# Side-chain changes in a minibinder against a four-helix bundle protein

The target is a four-helix bundle protein from the Bacteroidota/Chlorobiota group.

Target sequence: MTDRGSVESYRDLEVWQRGIVLVERVYAVTDDFPDREQYELTSQLRRAVVAIPSNIAEGWGYSSRDQYVYYLEQARSSLLEVETQIIIAERLSYVTEETRDELLEQTTVESKMLLSLMRSLQS

Starting binder sequence: SDEEIVAKFNPEEAAQYILNRRRSIVEAGGYNRESAEAVADLILAAAKYFGKTASEILNLIDKAKQ

Structure prediction before any mutation:
Amino acid sequence: MTDRGSVESYRDLEVWQRGIVLVERVYAVTDDFPDREQYELTSQLRRAVVAIPSNIAEGWGYSSRDQYVYYLEQARSSLLEVETQIIIAERLSYVTEETRDELLEQTTVESKMLLSLMRSLQS
Amino acid sequence: SDEEIVAKFNPEEAAQYILNRRRSIVEAGGYNRESAEAVADLILAAAKYFGKTASEILNLIDKAKQ
């Protein structure tokens, strides 16, 4: 991965594209959560997962590498929130162990890509 | 144990403890499934101990971020 100098838009970043796919998957999975969670866990998980690509895009828009890294760190923090809430959802039987593991593989790949990008900006 | 940890706090203090633990993981630049599971288990232990839902504990954590 490289800095903004080699990318025309944040939409060309694989880490952003994967973040969007994760958002789509979480929305689909949370559609099946109990109605009592509509304004609770469903809402909380959806907010956390949307913040991932949102922070990547916002960071990309800054000219400062330090600001870019700051927002990538925020994206990673949101990713940990998503992982925690996916695990909670499985413990509450809202998702299967298989669905949890599928989602956590996606979040693991996203985490590694974020770290790789952050390292490239700080070297 | 998680119950022993959460028993030391009121709900707001437990939320702050969980938030601080999550921040330490992020600041260390690390993620692994074991740490995410540990945080989830603390949230669920707090929910059980205080007679709250997991969502209520998550809301307390969000408030502690302010």
């Amino acid at each position: 991965m490289t800095d903004r100098g080699s990318v025309e838009s944040y939409r060309d970043l694989e880490v952003w594209q994967r973040g969007i796919v994760l958002v789509e998957r979480v929305y689909a999975v949370t559609d099946d959560f109990p109605d009592r969670e509509q304004y609770e866990l469903t809402s909380q998980l959806r907010r956390a997962v949307v913040a991932i690509p949102s922070n990547i895009a916002e960071g990309w828009g800054y000219s400062s590498r330090d600001q870019y890294v700051y927002y990538l760190e925020q994206a990673r923090s949101s990713l940990l929130e998503v992982e925690t809430q996916i695990i909670i959802a499985e413990r509450l039987s809202y998702v299967t162990e298989e669905t949890r593991d599928e989602l956590l593989e996606q979040t693991t790949v996203e985490s590694k890509m974020l770290l790789s990008l952050m390292r490239s900006l700080q070297s | 144990s998680d119950e022993e940890i959460v028993a030391k706090f009121n709900p707001e203090e437990a939320a702050q403890y969980i938030l601080n633990r999550r921040r330490s993981i992020v600041e260390a630049g690390g993620y692994n499934r074991e740490s995410a599971e540990a945080v989830a288990d603390l949230i669920l232990a707090a929910a059980k101990y205080f007679g709250k839902t997991a969502s209520e504990i998550l809301n307390l954590i969000d408030k502690a971020k302010q």

All structures and effects on binding described here come from computational prediction, not from measurement in a laboratory.

## Round 1: E37L

E37L, in the binder's third helix, is predicted to be very harmful. Leucine rests against target Ile87 just as glutamate does, but binder Arg33 moves away from target Arg100 and loses its salt bridge to Asp101, while binder Ser55 loses its hydrogen bond to target Glu40. The cost may therefore lie in a wider shift of the interface. The starting sequence remains the working design.

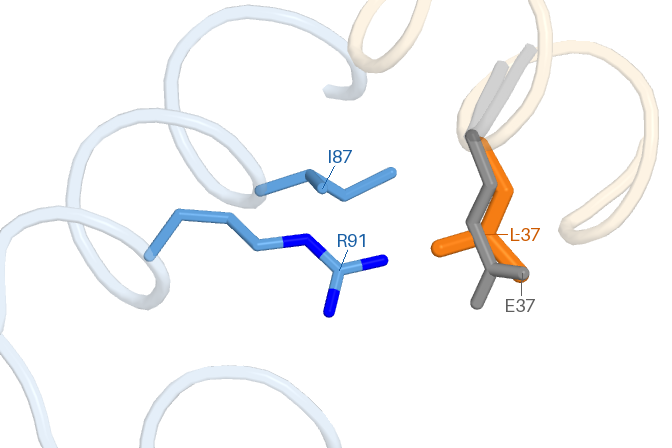
E37L beside target Ile87 and Arg91, with the old side chain in gray, the new one in orange and target residues in blue. Each close-up shows one of several predicted models, with close polar atoms joined by dashes; the text goes by what most predictions agree on, which may be fewer bonds.

## Round 2: R33T

In the same helix, R33T is predicted to be harmless, though no improvement. Arginine pairs with target Asp101 and lies against Leu104, but also sits near the positive Arg100. Threonine only grazes target Ile87 and Leu104, while binder Tyr31 and Ala36 gain contact with target Ser111 and Glu83, respectively. Losing an attraction and a repulsion together may roughly balance out. Arg33 stays.

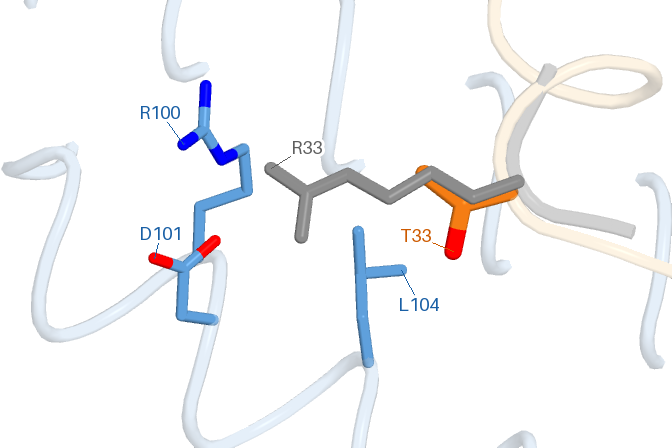
R33T with target Arg100, Asp101 and Leu104.

## Round 3: I43V

Shortening a third-helix side chain with I43V is predicted to be harmful. Valine still meets target Ile88, but with one carbon fewer it probably fills this hydrophobic contact less completely. Binder Tyr31 also loses its packing against target Glu83. The working design keeps isoleucine.

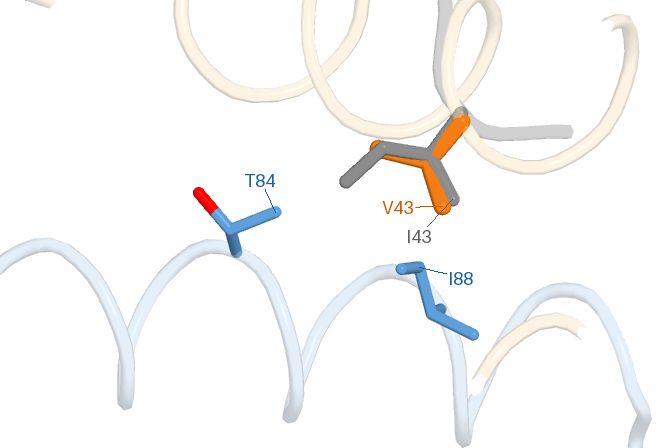
I43V with target Thr84 and Ile88.

## Round 4: V26N

The prediction for V26N, in the second helix, is neutral. Valine lightly brushes target Glu73 and Leu80, whereas asparagine settles against Leu80 and hydrogen-bonds to Arg76. Binder Tyr31 also reaches target Thr108. These additions bring no net benefit, perhaps because the amide must shed water to make them, and the change is not adopted.

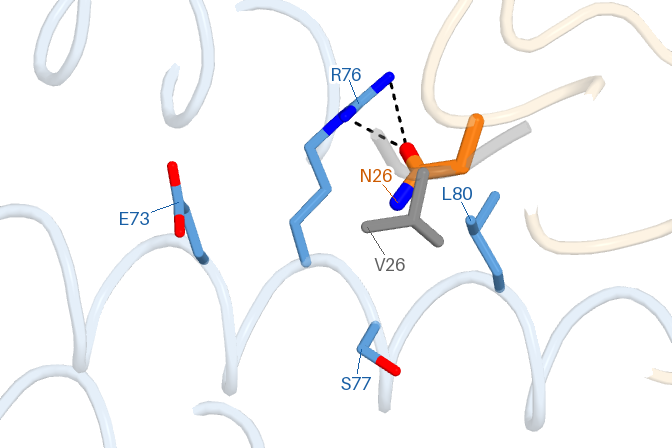
V26N among target Glu73, Arg76, Ser77 and Leu80.

## Round 5: A40Q

A40Q, in the third helix, is predicted to be severely harmful. Alanine's methyl group sits directly against target Ile87, and with glutamine in its place the binder cannot be positioned reliably on the target. The likely reason is that the helices approach too closely to admit a longer side chain. Ala40 is retained.

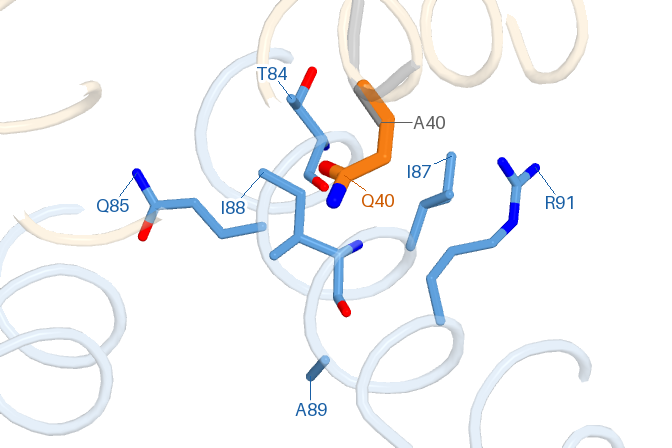
A40Q laid onto the working design's pose, with target Thr84, Gln85, Ile87, Ile88, Ala89 and Arg91.

## Round 6: A54P

In the fourth helix, A54P is predicted to be helpful. Proline, like alanine, only skims target Ile88 and Leu92. The new contacts arise elsewhere, at target Arg76: binder Val26 packs against it and hydrogen-bonds to it through its own backbone, and binder Tyr31 bonds to the Arg76 backbone. Proline's rigid ring may steady the start of its helix and so adjust how the binder sits. A54P enters the working design.

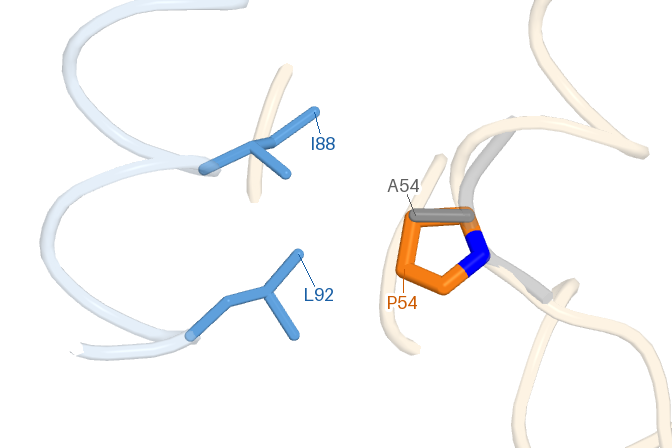
A54P beside target Ile88 and Leu92.

## Round 7: P54Q

Replacing that proline through P54Q is predicted to be very harmful. Glutamine makes fuller contact with target Ile88 and Leu92, and binder Ser55 gains a hydrogen bond to the backbone of target Leu41. However, binder Tyr31 loses its bonds to the target backbone at Arg76 and Leu80, and binder Ala36 leaves target Glu83. A flexible, polar side chain seems ill suited to this hydrophobic spot, and Pro54 stays.

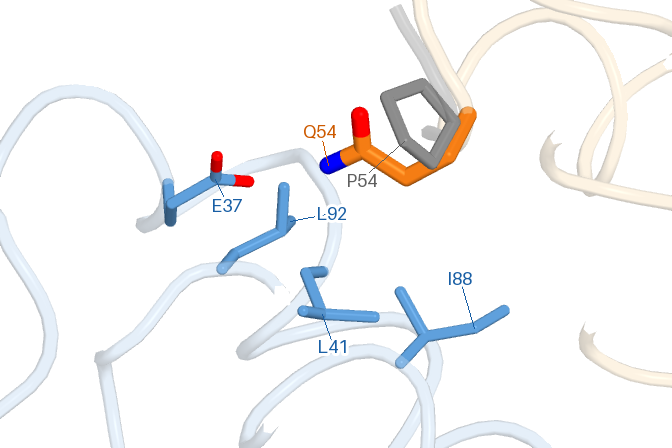
P54Q with target Glu37, Leu41, Ile88 and Leu92.

## Round 8: K65V

K65V, near the end of the fourth helix, is predicted to be harmful. Lysine forms a salt bridge with target Glu81, while the short, uncharged valine finds no lasting partner. Binder Tyr31 also loses contact with target Ser111 and its bond to the Arg76 backbone. The missing charge pair is the simplest explanation, and lysine is kept.

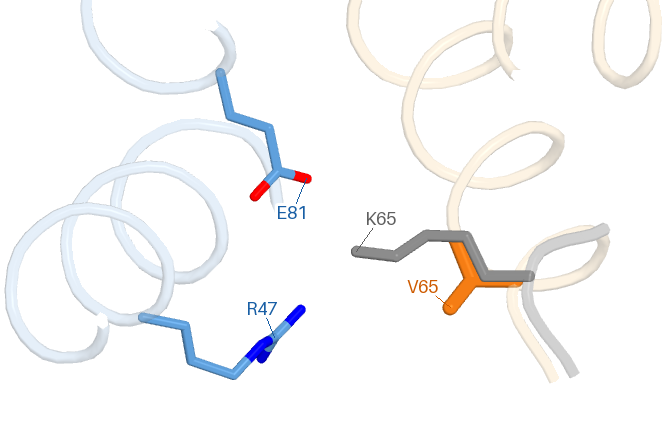
K65V with target Arg47 and Glu81.

## Round 9: N32S

A change in the loop before the third helix, N32S, is predicted to be harmless. Asparagine has only a glancing contact with target Glu83, and serine has no consistent contact, so there appears to be little at stake here. Binder Val26 stops packing against target Arg76 without evident cost. The working design is unchanged.

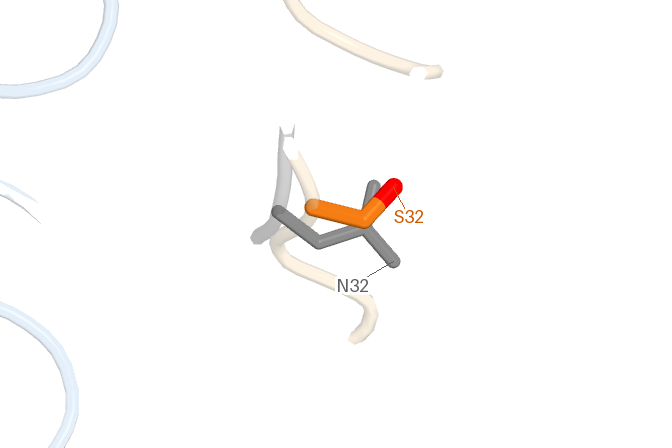
N32S, with no target residue near enough to be drawn.

## Round 10: P54D

P54D, in the fourth helix, is predicted to be strongly harmful. Where proline lightly meets target Ile88 and Leu92, aspartate presses on Ile88 and brings its negative charge near the target's Glu37. Binder Tyr31 and Ser55 gain hydrogen bonds to target Glu83 and the Leu41 backbone, respectively, but binder Arg22 loses its salt bridge to target Glu81, and contacts with target Arg76 are lost too. Charge repulsion may compound the loss of a rigid, nonpolar ring, a loss shared with P54Q. Proline remains.

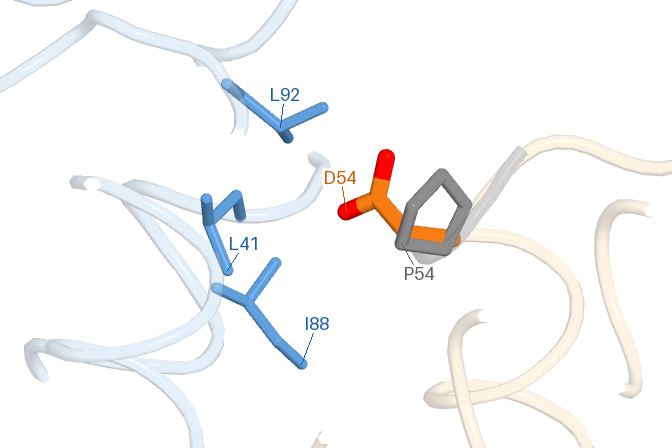
P54D with target Leu41, Ile88 and Leu92.

## Round 11: L58I

The fourth-helix change L58I is predicted to be helpful. Both isomers lie against target Gln44 and Gln85. With isoleucine, binder Ala40 also reaches target Ile88, binder Tyr31 trades its hydrogen bond to the target's Arg76 backbone for one to Glu83, and binder Asp62 loses a salt bridge with target Arg47. Branching closer to the backbone may let the helices seat more snugly. The working design now carries A54P+L58I.

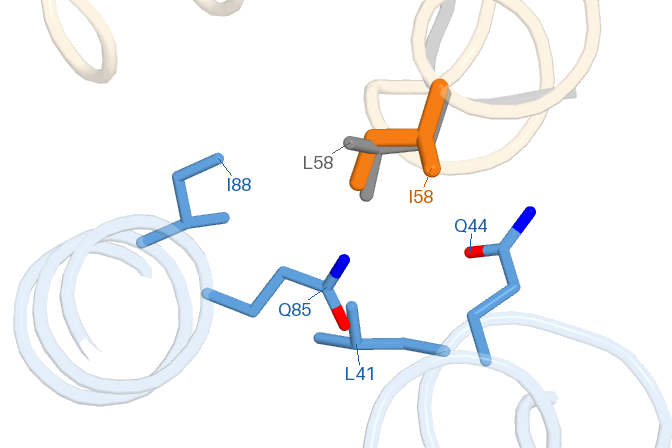
L58I among target Leu41, Gln44, Gln85 and Ile88.

## Round 12: A40H

Introducing a ring into the third helix with A40H is predicted to be very harmful. Alanine now nestles against target Ile87 and Ile88, whereas the histidine variant yields no trustworthy arrangement of the complex. Since glutamine fares similarly despite its different chemistry, size is the probable obstacle. Ala40 stays.

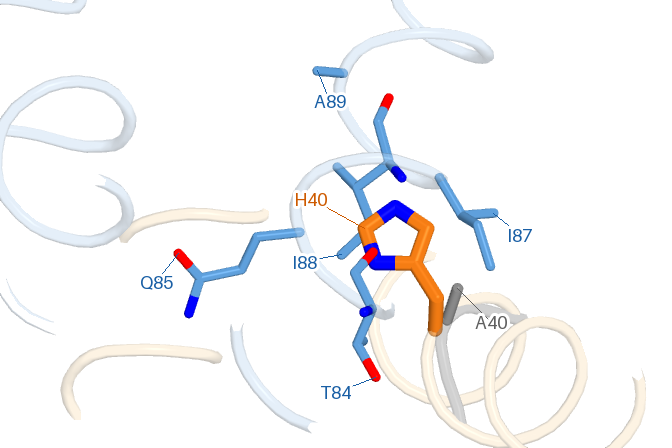
A40H laid onto the working design's pose, with target Thr84, Gln85, Ile87, Ile88 and Ala89.

## Round 13: S55A

S55A, in the fourth helix, is predicted to be harmless. Removing the hydroxyl ends the side-chain hydrogen bonds to target Glu40 and Gln44, but alanine preserves the packing against Glu40 and the backbone bond to Gln44. The hydroxyl thus seems to add little, possibly because water can replace it. With nothing gained, serine is kept.

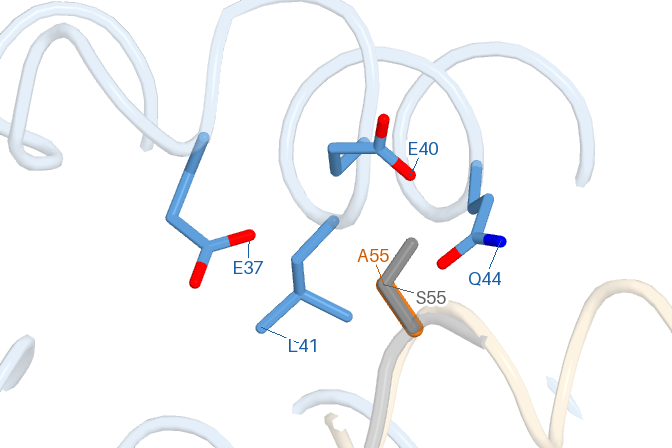
S55A with target Glu37, Glu40, Leu41 and Gln44.

## Round 14: R22Q

In the second helix, R22Q is predicted to be helpful. Arginine lies against target Leu80 and Glu81 and forms a salt bridge with the latter; glutamine keeps only the Leu80 contact. Meanwhile, binder Asp62 regains its salt bridge with target Arg47. Because binder Lys65 also pairs with Glu81, arginine's charge may be dispensable, and removing it may let nearby charges pair more favorably. The working design becomes A54P+L58I+R22Q.

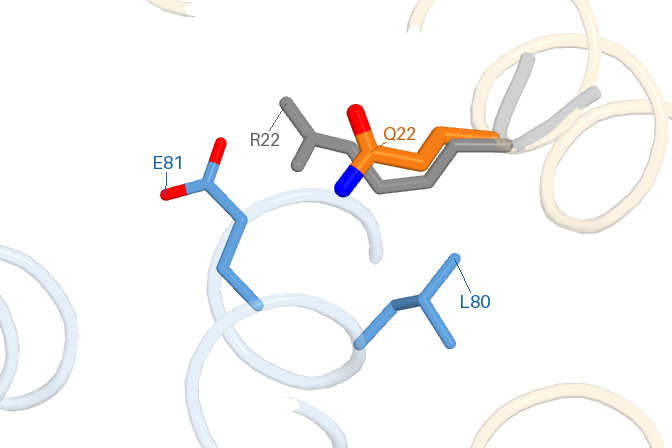
R22Q beside target Leu80 and Glu81.

## Round 15: D41Q

Removing a third-helix charge with D41Q is predicted to be harmless. Aspartate forms a salt bridge with target Arg91, which glutamine scarcely reaches. This pair apparently contributes little, as is common for salt bridges open to solvent. The change is not carried forward.

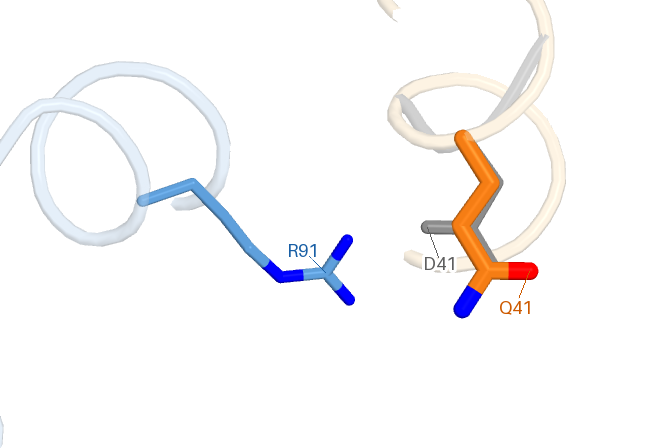
D41Q beside target Arg91.

## Round 16: N10D

N10D is predicted to be neutral. Neither asparagine nor aspartate at this binder loop position makes sustained contact with the target, so the added charge probably lies too far away to matter. Asn10 remains.

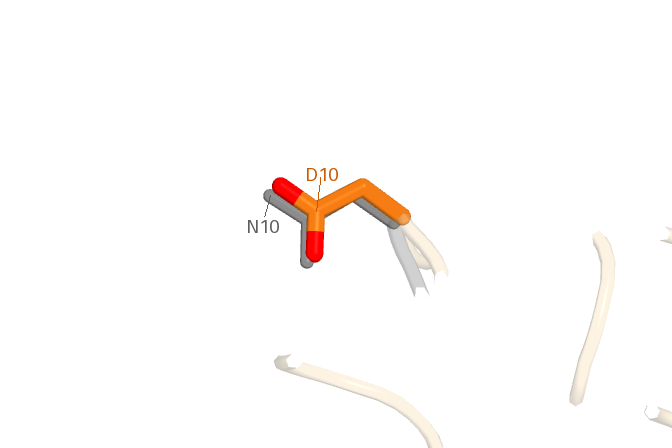
N10D, with no target residue close enough to be shown.

## Round 17: R33Q

The third-helix change R33Q is predicted to be harmless. Glutamine keeps arginine's contact with target Leu104 while giving up both the attraction to Asp101 and the repulsion from Arg100. This fits the balance suggested by threonine, and the working design retains arginine.

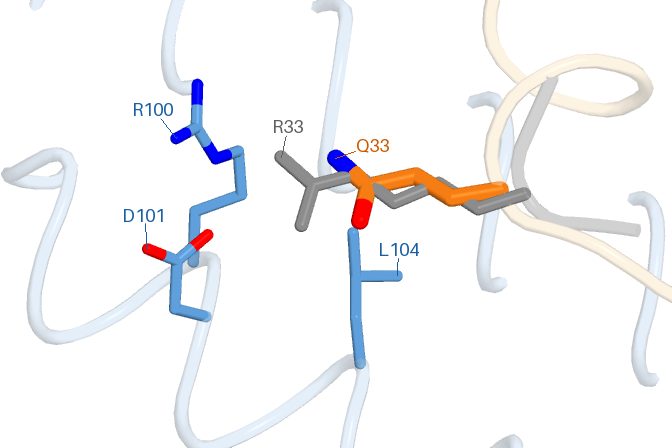
R33Q with target Arg100, Asp101 and Leu104.

## Round 18: R33M

At the same position, R33M is predicted to make no appreciable difference. Methionine lies against target Leu104 without arginine's charge interactions, and binder Pro54 gains firmer contact with target Leu92. Charged, polar and hydrophobic side chains thus seem about equally acceptable here, and Arg33 stays.

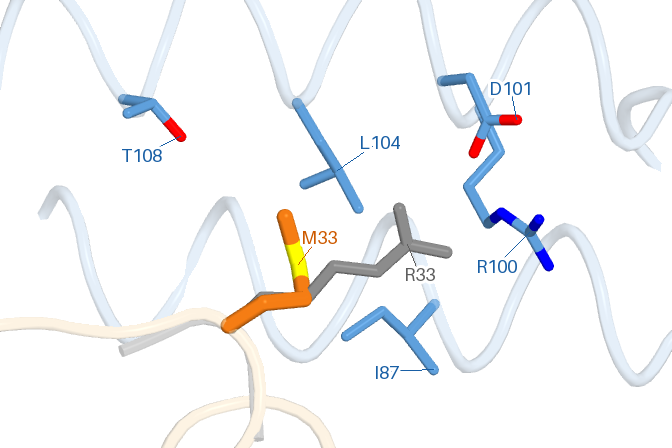
R33M among target Ile87, Arg100, Asp101, Leu104 and Thr108.

## R22Q+A54P+L58I and what the target asks of a binder

The best design overall carries R22Q+A54P+L58I. It is predicted to be a large improvement on the start, and its interface is modelled with confidence.

Final binder sequence: SDEEIVAKFNPEEAAQYILNRQRSIVEAGGYNRESAEAVADLILAAAKYFGKTPSEIINLIDKAKQ

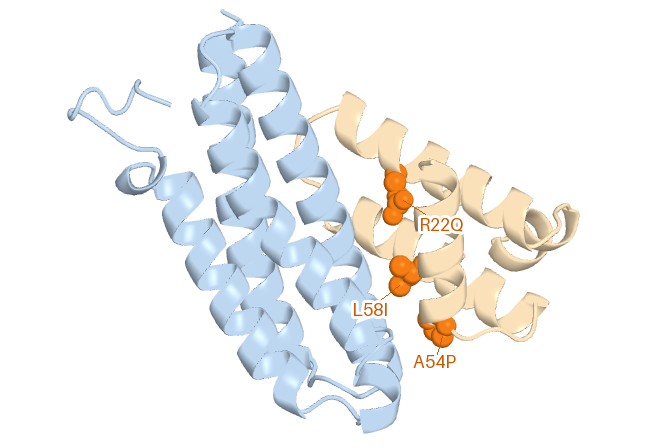
The whole final complex, with the target in pale blue, the binder in pale orange and the side chains changed by R22Q+A54P+L58I as orange spheres.

The predictions favor a binder whose third helix fits closely over target Thr84, Ile87 and Ile88, using Val39, Ala40, Ile43 and Leu44. Position 40 appears to need a very small side chain, and position 43 does better with isoleucine than valine. More hydrophobicity is not always an advantage, since binder position 37 strongly prefers glutamate to leucine.

On the binder's fourth helix, the predictions favor proline at 54, isoleucine at 58 against target Gln44 and Gln85, and a positive lysine at 65 for target Glu81. On the second helix, neutral glutamine at 22 is preferred to arginine beside target Leu80. Binder positions 10, 26, 32, 33, 41 and 55 tolerate the alternatives tried, even where a salt bridge or hydrogen bond disappears. What the predictions disfavor most is bulk at 40, leucine at 37, and a polar or acidic replacement for proline at 54.